Engineer: The target is a bacterial DUF1540 domain-containing protein, possibly just one domain of it, and the binder is a nanobody.

Target sequence: MKHIEIIMPQVKACTAQACGFNKDMGCHARAITVGDENNPGCDTFFAVPDISAHAKSVGRVSGVGACKVADCKFNDDYECMADEIIVGFNNTKASCQTYVHQ

Starting nanobody: EVQLVESGGGLVQPGGSLRLSCAASGRIDNIYLMGWYRQAPGKGRELVAGILYSNDNTGYADSVKGRFTISRDNAKNTLYLQMNSLRPEDTAVYYCAFIAWNYYNRYGRSDTYWGQGTLVTVSS

This is the structural model for those sequences.
Amino acid sequence: MKHIEIIMPQVKACTAQACGFNKDMGCHARAITVGDENNPGCDTFFAVPDISAHAKSVGRVSGVGACKVADCKFNDDYECMADEIIVGFNNTKASCQTYVHQ
Amino acid sequence: EVQLVESGGGLVQPGGSLRLSCAASGRIDNIYLMGWYRQAPGKGRELVAGILYSNDNTGYADSVKGRFTISRDNAKNTLYLQMNSLRPEDTAVYYCAFIAWNYYNRYGRSDTYWGQGTLVTVSS
């Protein structure tokens, strides 16, 4: 049986270190969704103050599975066309720092 | 052209401190992350500290949290890494990196500008 390989833009780094998927500024979710009420927020973010039980796959680099921010220059039919993204806190929320309003 | 030049590395005893500097010359448009990476013998480069260009929010690898502080001087276009309470496992070549977007086509592509590296050795 052949392996199915899904190619997605990668999360190169994430400074939102309160997130349960964050380890050493890497995102270890399988994939993230970008977009929160027309903002380029990380919709997969969840705060886990003391335990990162969900970041077990330290070697895995998360991909961008979907982007809901249709006015981003790199958005094509809810897929991100950038080769990678950076996520970081913008005050109190994690957001895609690669976003460019079109 | 753009050049990044690191300085401040050297030999230091465990528990000591060093301050690394990275001077950028030339113009880099569309920077979104400035960071310090390190590469120990036999390992890949790893991001140890990063600072967002837009708002100066910072992030650190778990192994350096509370010991290293990244900062920058906007007027001098210089990136710093204050390294305190150094340990033998911090021994590595440290690289300054600026990550920027290339908008020459419809697809976004990041470009990473690297310095030459500065060696930090933590040893008795």

What is the site like?

Analyst: It is mostly loops, with strand residues Ile86, Gly88 and Phe89. Nonpolar side chains such as Phe74 and Met81 mix with acidic ones such as Asp76, Asp83 and Glu84. Numbering runs sequentially along each chain, without an antibody scheme. All structures and binding changes here are computed predictions, not observations.

Engineer: Each candidate is compared with the parent, the best design so far. What does Arg109Asn in CDR3 do?

Analyst: It is predicted to bind worse. Arginine rests against the target's Asp83, whereas the variant has no reliable docked arrangement. A short, neutral side chain may suit that acidic neighbor less well.

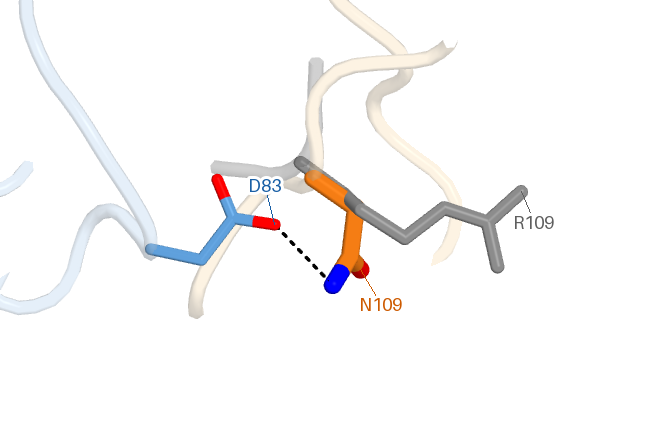
Arg109Asn beside Asp83, with the old side chain gray, the new one orange and target residues blue. In every panel, a dashed line is a polar contact in that particular model; a bond that most other predictions lack is treated as absent in the text.

Engineer: And Asn57Met, in CDR2?

Analyst: Predicted binding is worse. Asparagine lies against the target's Phe89. Methionine might seem a natural partner for that ring, but the complex becomes uncertain, and the original contact doesn't explain why.

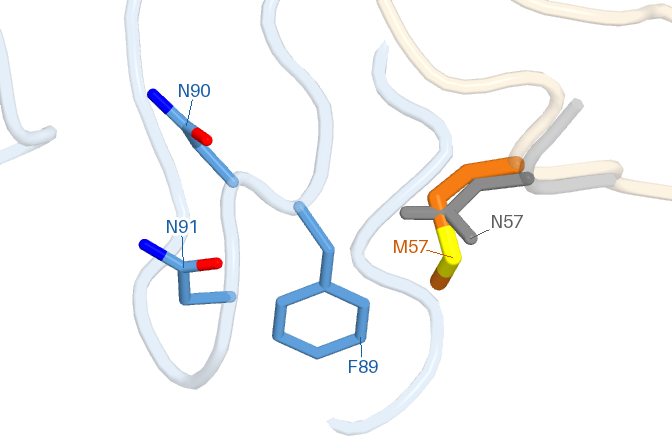
Asn57Met with the target's Phe89, Asn90 and Asn91.

Engineer: What about Gly108Asn in CDR3?

Analyst: This candidate is predicted to bind worse. Glycine makes a backbone-to-backbone hydrogen bond with the target's Asp83. The variant cannot be placed with confidence; asparagine may be too bulky where the chains run so close.

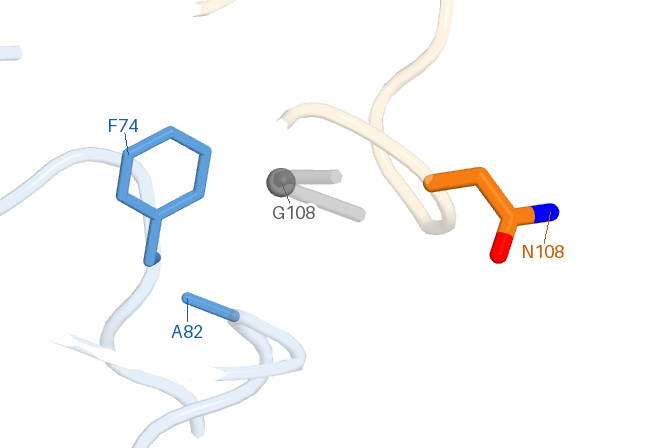
Gly108Asn, overlaid on the parent's pose, near target residues Phe74 and Ala82.

Engineer: Suppose Gly50Lys in CDR2 comes with Arg109Ile.

Analyst: The pair is predicted to bind worse. In the parent, Gly50 grazes the target's Met25 and Arg109 meets its Asp83. No dependable complex emerges, and either crowding by lysine or the loss of arginine could be responsible.

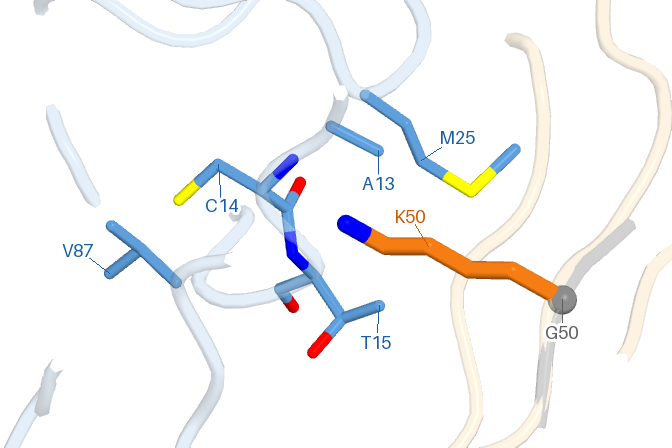
Gly50Lys, overlaid on the parent's pose, near the target's Thr15, Met25 and Val87.

Engineer: How does Leu52Asn in CDR2 fare?

Analyst: Worse, by prediction. Leucine sits against the target's Gly88 and Gln97, while the variant's placement is unresolved. A polar amide probably covers that stretch of strand less well than a hydrocarbon side chain.

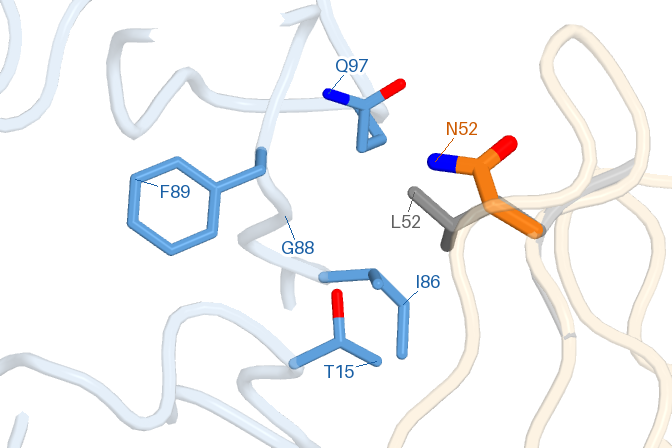
Leu52Asn, superimposed on the parent's pose, with target residues Ile86, Gly88 and Gln97.

Engineer: Back in CDR3, what about Tyr107Leu?

Analyst: It is expected to bind worse. Tyrosine leans on the target's Met81, and leucine yields no trustworthy arrangement. Being hydrophobic seems insufficient here; reach or shape may matter.

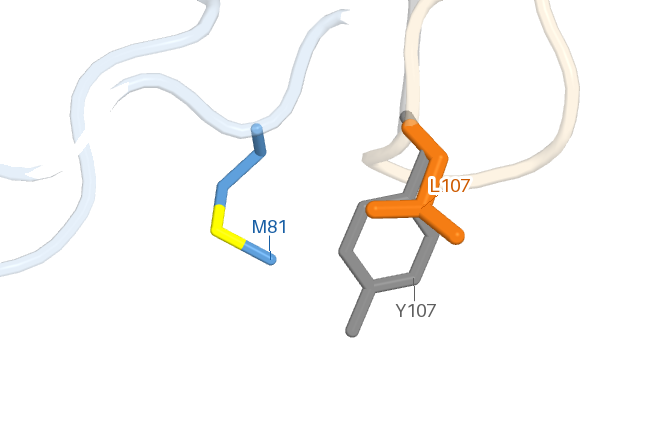
Tyr107Leu beside the target's Met81.

Engineer: What happens with Gly59Trp in CDR2?

Analyst: The prediction is worse binding. Glycine just brushes the target's Thr15, Gln17 and Met25. The variant's position is uncertain, but there may simply be no room for a large ring.

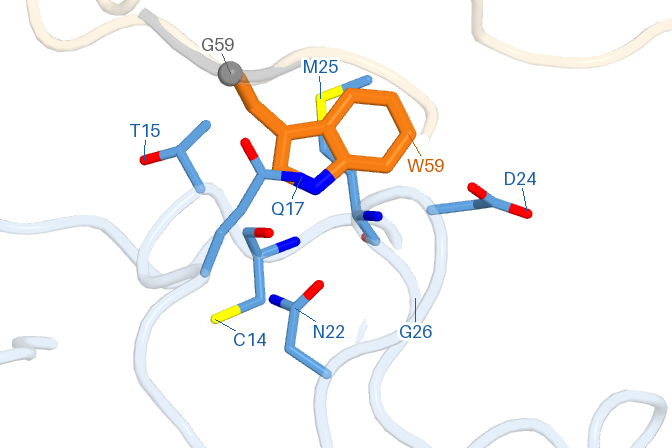
Gly59Trp, overlaid on the parent's pose, among the target's Thr15, Gln17 and Met25.

Engineer: And Leu52Val?

Analyst: Valine is predicted to bind worse, with no convincing complex. It keeps the hydrophobic character but is shorter, so leucine's reach toward the target's Gly88 and Gln97 probably matters too.

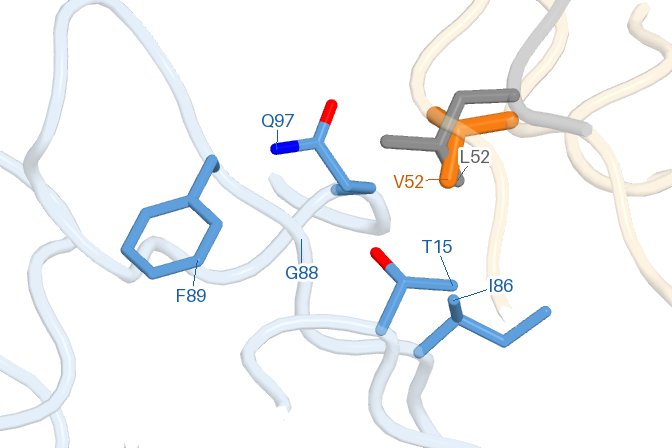
Leu52Val with target residues Ile86, Gly88 and Gln97.

Engineer: What does Gly59Asn give?

Analyst: Worse predicted binding, and an unsettled placement. Even a modest side chain fares poorly where glycine skims the target's Thr15, Gln17 and Met25. That suggests tight space or a backbone shape that favors glycine.

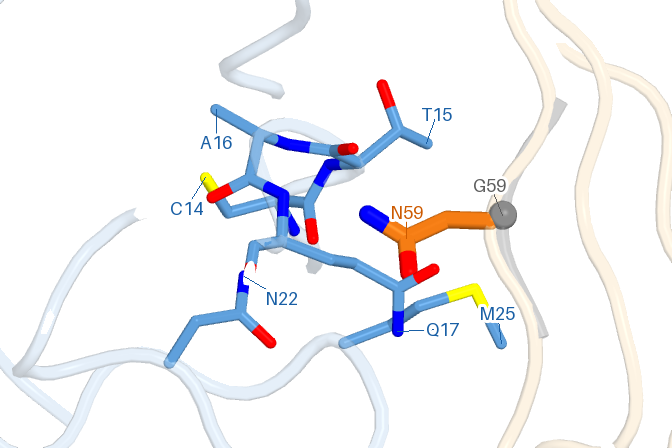
Gly59Asn, superimposed on the parent's pose, near the target's Thr15, Gln17 and Met25.

Engineer: How about Tyr107Arg?

Analyst: It is predicted to bind about the same, so the starting design remains the parent. Arginine only grazes the target's Met81 and Phe74. The binder's Trp101 also loses contact with the target's Ala82 and Thr98, as does its Tyr103 with Val100. These losses don't explain the even result, though arginine's length may help it serve where leucine doesn't.

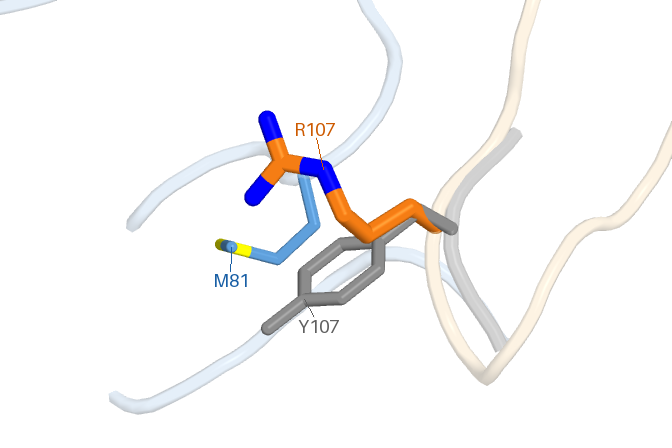
Tyr107Arg next to the target's Met81.

Engineer: Take Arg106Tyr and Thr112Ser together, both in CDR3.

Analyst: That combination is predicted to bind worse. Arg106 forms a salt bridge with the target's Asp76, and Thr112 lightly touches its Lys12. Tyrosine cannot make that bridge, but with paired substitutions and no reliable complex, the cause stays open.

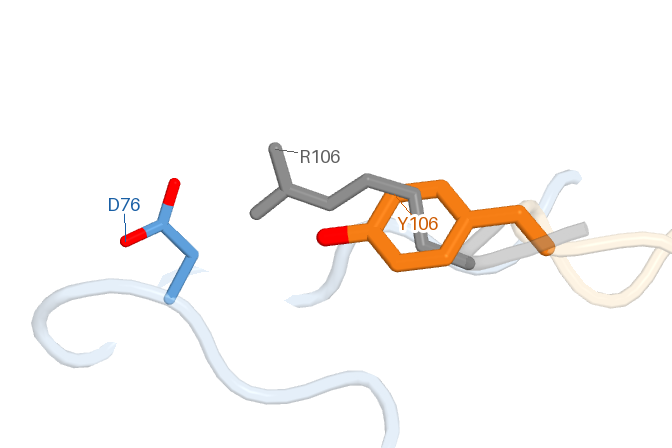
Arg106Tyr beside the target's Asp76.

Engineer: What about Trp101Phe in CDR3?

Analyst: It is predicted to bind better and becomes the parent. Tryptophan contacts the target's Ala82, Glu84 and Thr98. Phenylalanine keeps Ala82 and Thr98 but trades Glu84 for Phe74. The smaller, wholly nonpolar ring may settle more easily into this patch.

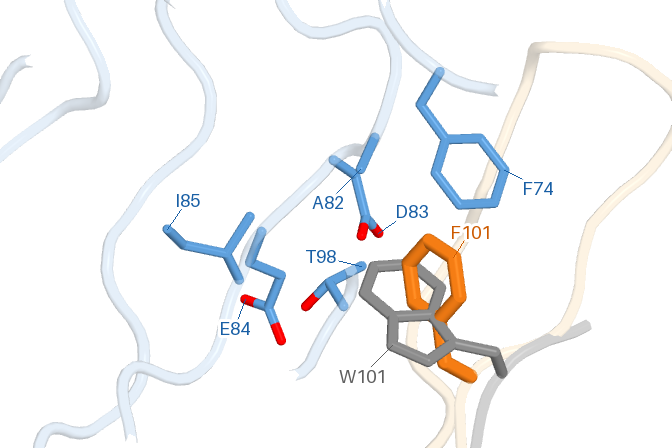
Trp101Phe among the target's Phe74, Ala82, Glu84 and Thr98.

Engineer: On that parent, what do Arg106Ile and Gly108Thr do?

Analyst: They are predicted to bind far worse, with no credible docking. In the parent, Arg106 lies against the target's Met81 and pairs with its Asp76, while Gly108 bonds to the backbone of its Asp83. Both replacements branch close to the backbone and could distort or crowd the loop, though their effects can't be separated.

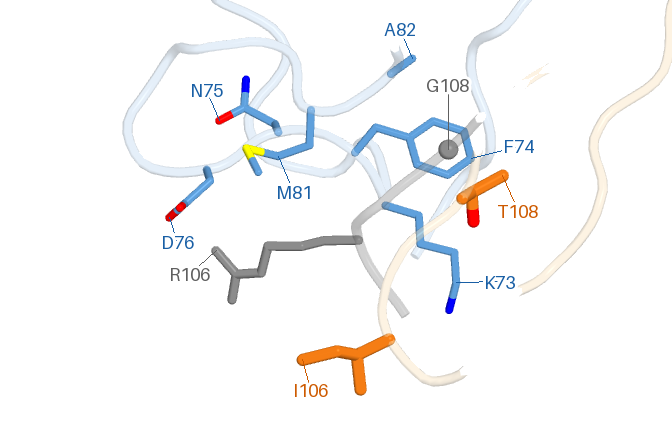
Arg106Ile and Gly108Thr with target residues Phe74, Asp76, Met81 and Ala82.

Engineer: Moving to CDR1, how does Tyr32Arg do?

Analyst: This one is predicted to bind far better, and it is carried forward. Tyrosine rests on the target's Ile86 and Thr98. Arginine keeps Ile86, lies along Gln97 and hydrogen-bonds to that residue's backbone. A long, flexible chain ending in a hydrogen-bond donor plausibly lets it both pack and anchor. The binder's Phe101 also shifts from the target's Phe74 and Ala82 toward Glu84, Ile85 and Ile86, which may contribute.

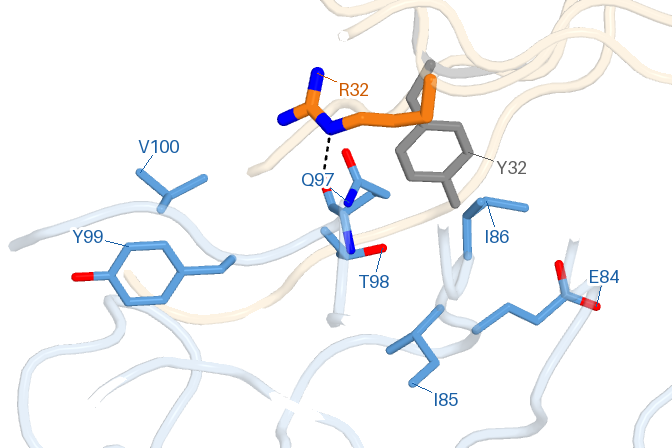
Tyr32Arg near the target's Ile86, Gln97 and Thr98.

Engineer: What about Asn55Lys in CDR2 with Tyr103Gln in CDR3?

Analyst: Together they are predicted to bind worse. Asn55 hydrogen-bonds to the backbone of the target's Phe89, whereas lysine merely brushes Asn90. Tyr103 covers the target's Lys73 and Phe74, and glutamine keeps only Phe74. The binder's Asn57 picks up a bond to the Phe89 backbone, and Phe101 moves from Glu84 back to Phe74 and Ala82. But the target's Gln97 loses its packing with the binder's Arg32 and its hydrogen bond with Ser54. Either substitution could drive this rearrangement.

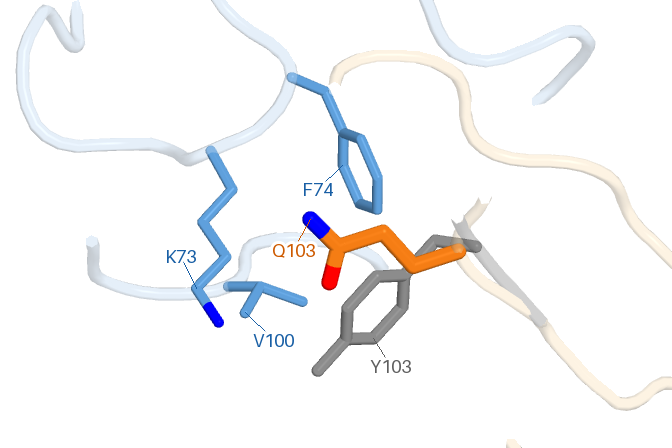
Tyr103Gln with the target's Lys73, Phe74 and Val100.

Engineer: And Tyr103Trp with Asn105Glu, both in CDR3?

Analyst: Predicted binding is essentially unchanged, and the parent stays. Tryptophan retains the target's Lys73 and Phe74 and adds Val100. Glutamate, like asparagine, only skims Lys73, so the opposite charges apparently gain little.

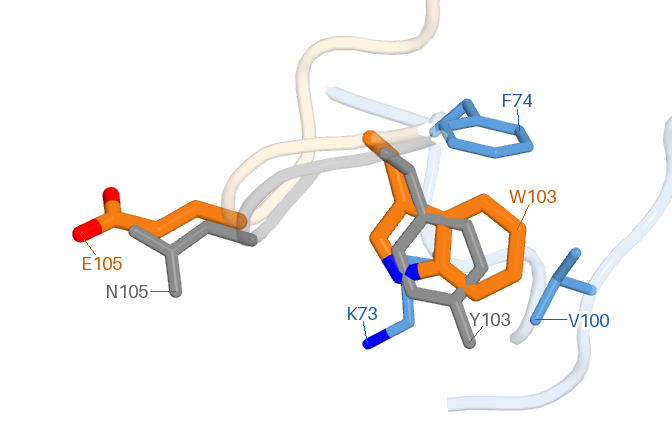
Tyr103Trp and Asn105Glu near target residues Lys73, Phe74 and Val100.

Engineer: What does Arg32Lys do?

Analyst: It is predicted to bind about as well, so arginine is kept. Lysine reproduces the contacts with the target's Ile86 and Gln97, including the backbone hydrogen bond. What seems to count is a long chain with a positively charged donor at its tip.

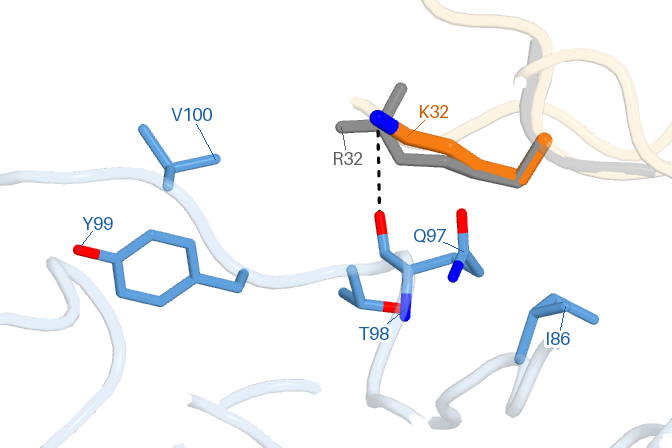
Arg32Lys beside the target's Ile86 and Gln97.

Engineer: How about Arg106Asn with Gly108Ala?

Analyst: The pair is predicted to bind better and becomes the parent. Arg106 has a salt bridge to the target's Asp76, a hydrogen bond to its Asn75 backbone and packing against Met81. Asparagine gives these up for glancing contacts, and the binder's Tyr103 loses the target's Lys73. Alanine keeps glycine's backbone bonds to the target's Met81 and Asp83 while adding contact with Phe74 and Ala82. A methyl group may fill a gap too small for asparagine or threonine, although neither substitution appears alone. The salt bridge, at least, looks dispensable in this combination.

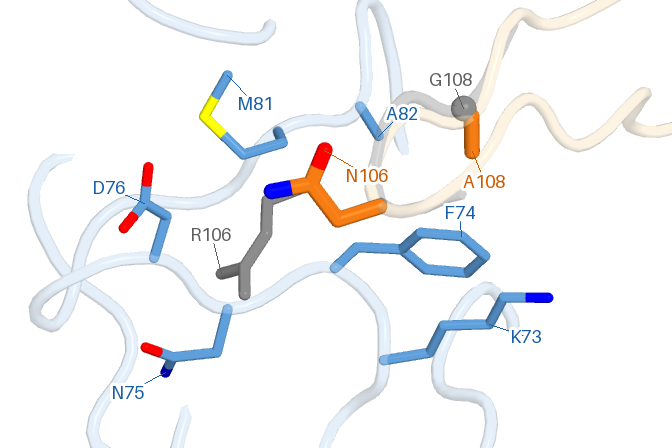
Arg106Asn and Gly108Ala with the target's Phe74, Asp76, Met81 and Ala82.

Engineer: Which design is best overall?

Analyst: The one carrying Tyr32Arg, Trp101Phe, Arg106Asn and Gly108Ala. It is predicted to bind far better than the starting nanobody, with a confidently modelled interface.

Final sequence: EVQLVESGGGLVQPGGSLRLSCAASGRIDNIRLMGWYRQAPGKGRELVAGILYSNDNTGYADSVKGRFTISRDNAKNTLYLQMNSLRPEDTAVYYCAFIAFNYYNNYARSDTYWGQGTLVTVSS

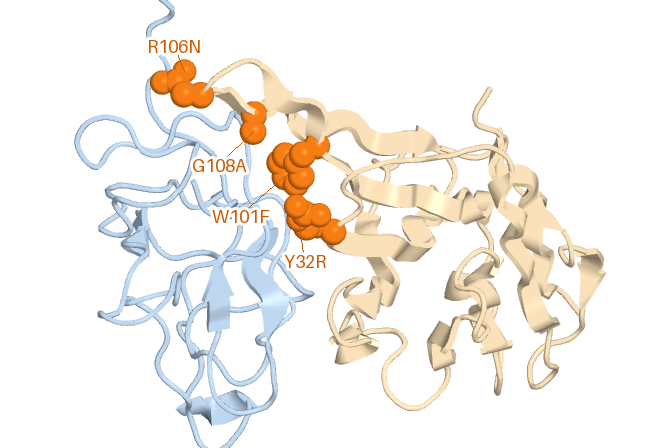
The final complex, with the target pale blue, the binder pale orange and side chains that differ from the start as orange spheres.

Engineer: So what does this target want from a binder?

Analyst: The predictions favor arginine or lysine at binder position 32, lying across the target's Ile86 and bonding to its Gln97 backbone. At 101 they prefer phenylalanine to tryptophan, covering the target's Glu84 through Ile86 and Thr98. At 103, tyrosine or tryptophan suits the target's Phe74 and Val100.

They also favor CDR3 running close along the target's backbone at Met81 and Asp83. That means a very small residue at binder position 108, best as alanine accompanied by Asn106. Position 107 accepts tyrosine or arginine, and Arg109 is worth keeping beside the target's Asp83. In CDR2, the favored design retains Leu52 against the target's Gly88, Asn55 and Asn57 at its Phe89, and glycine at 59.

The changes they disfavor are added bulk at 59, anything larger than alanine among the residues tried at 108, shorter or polar replacements for Leu52, methionine at 57, leucine at 107 and asparagine at 109. Lysine at 50 or 55, glutamine at 103, tyrosine or isoleucine at 106, isoleucine at 109 and serine at 112 appear only in pairs predicted to bind worse, so the case against each is less certain.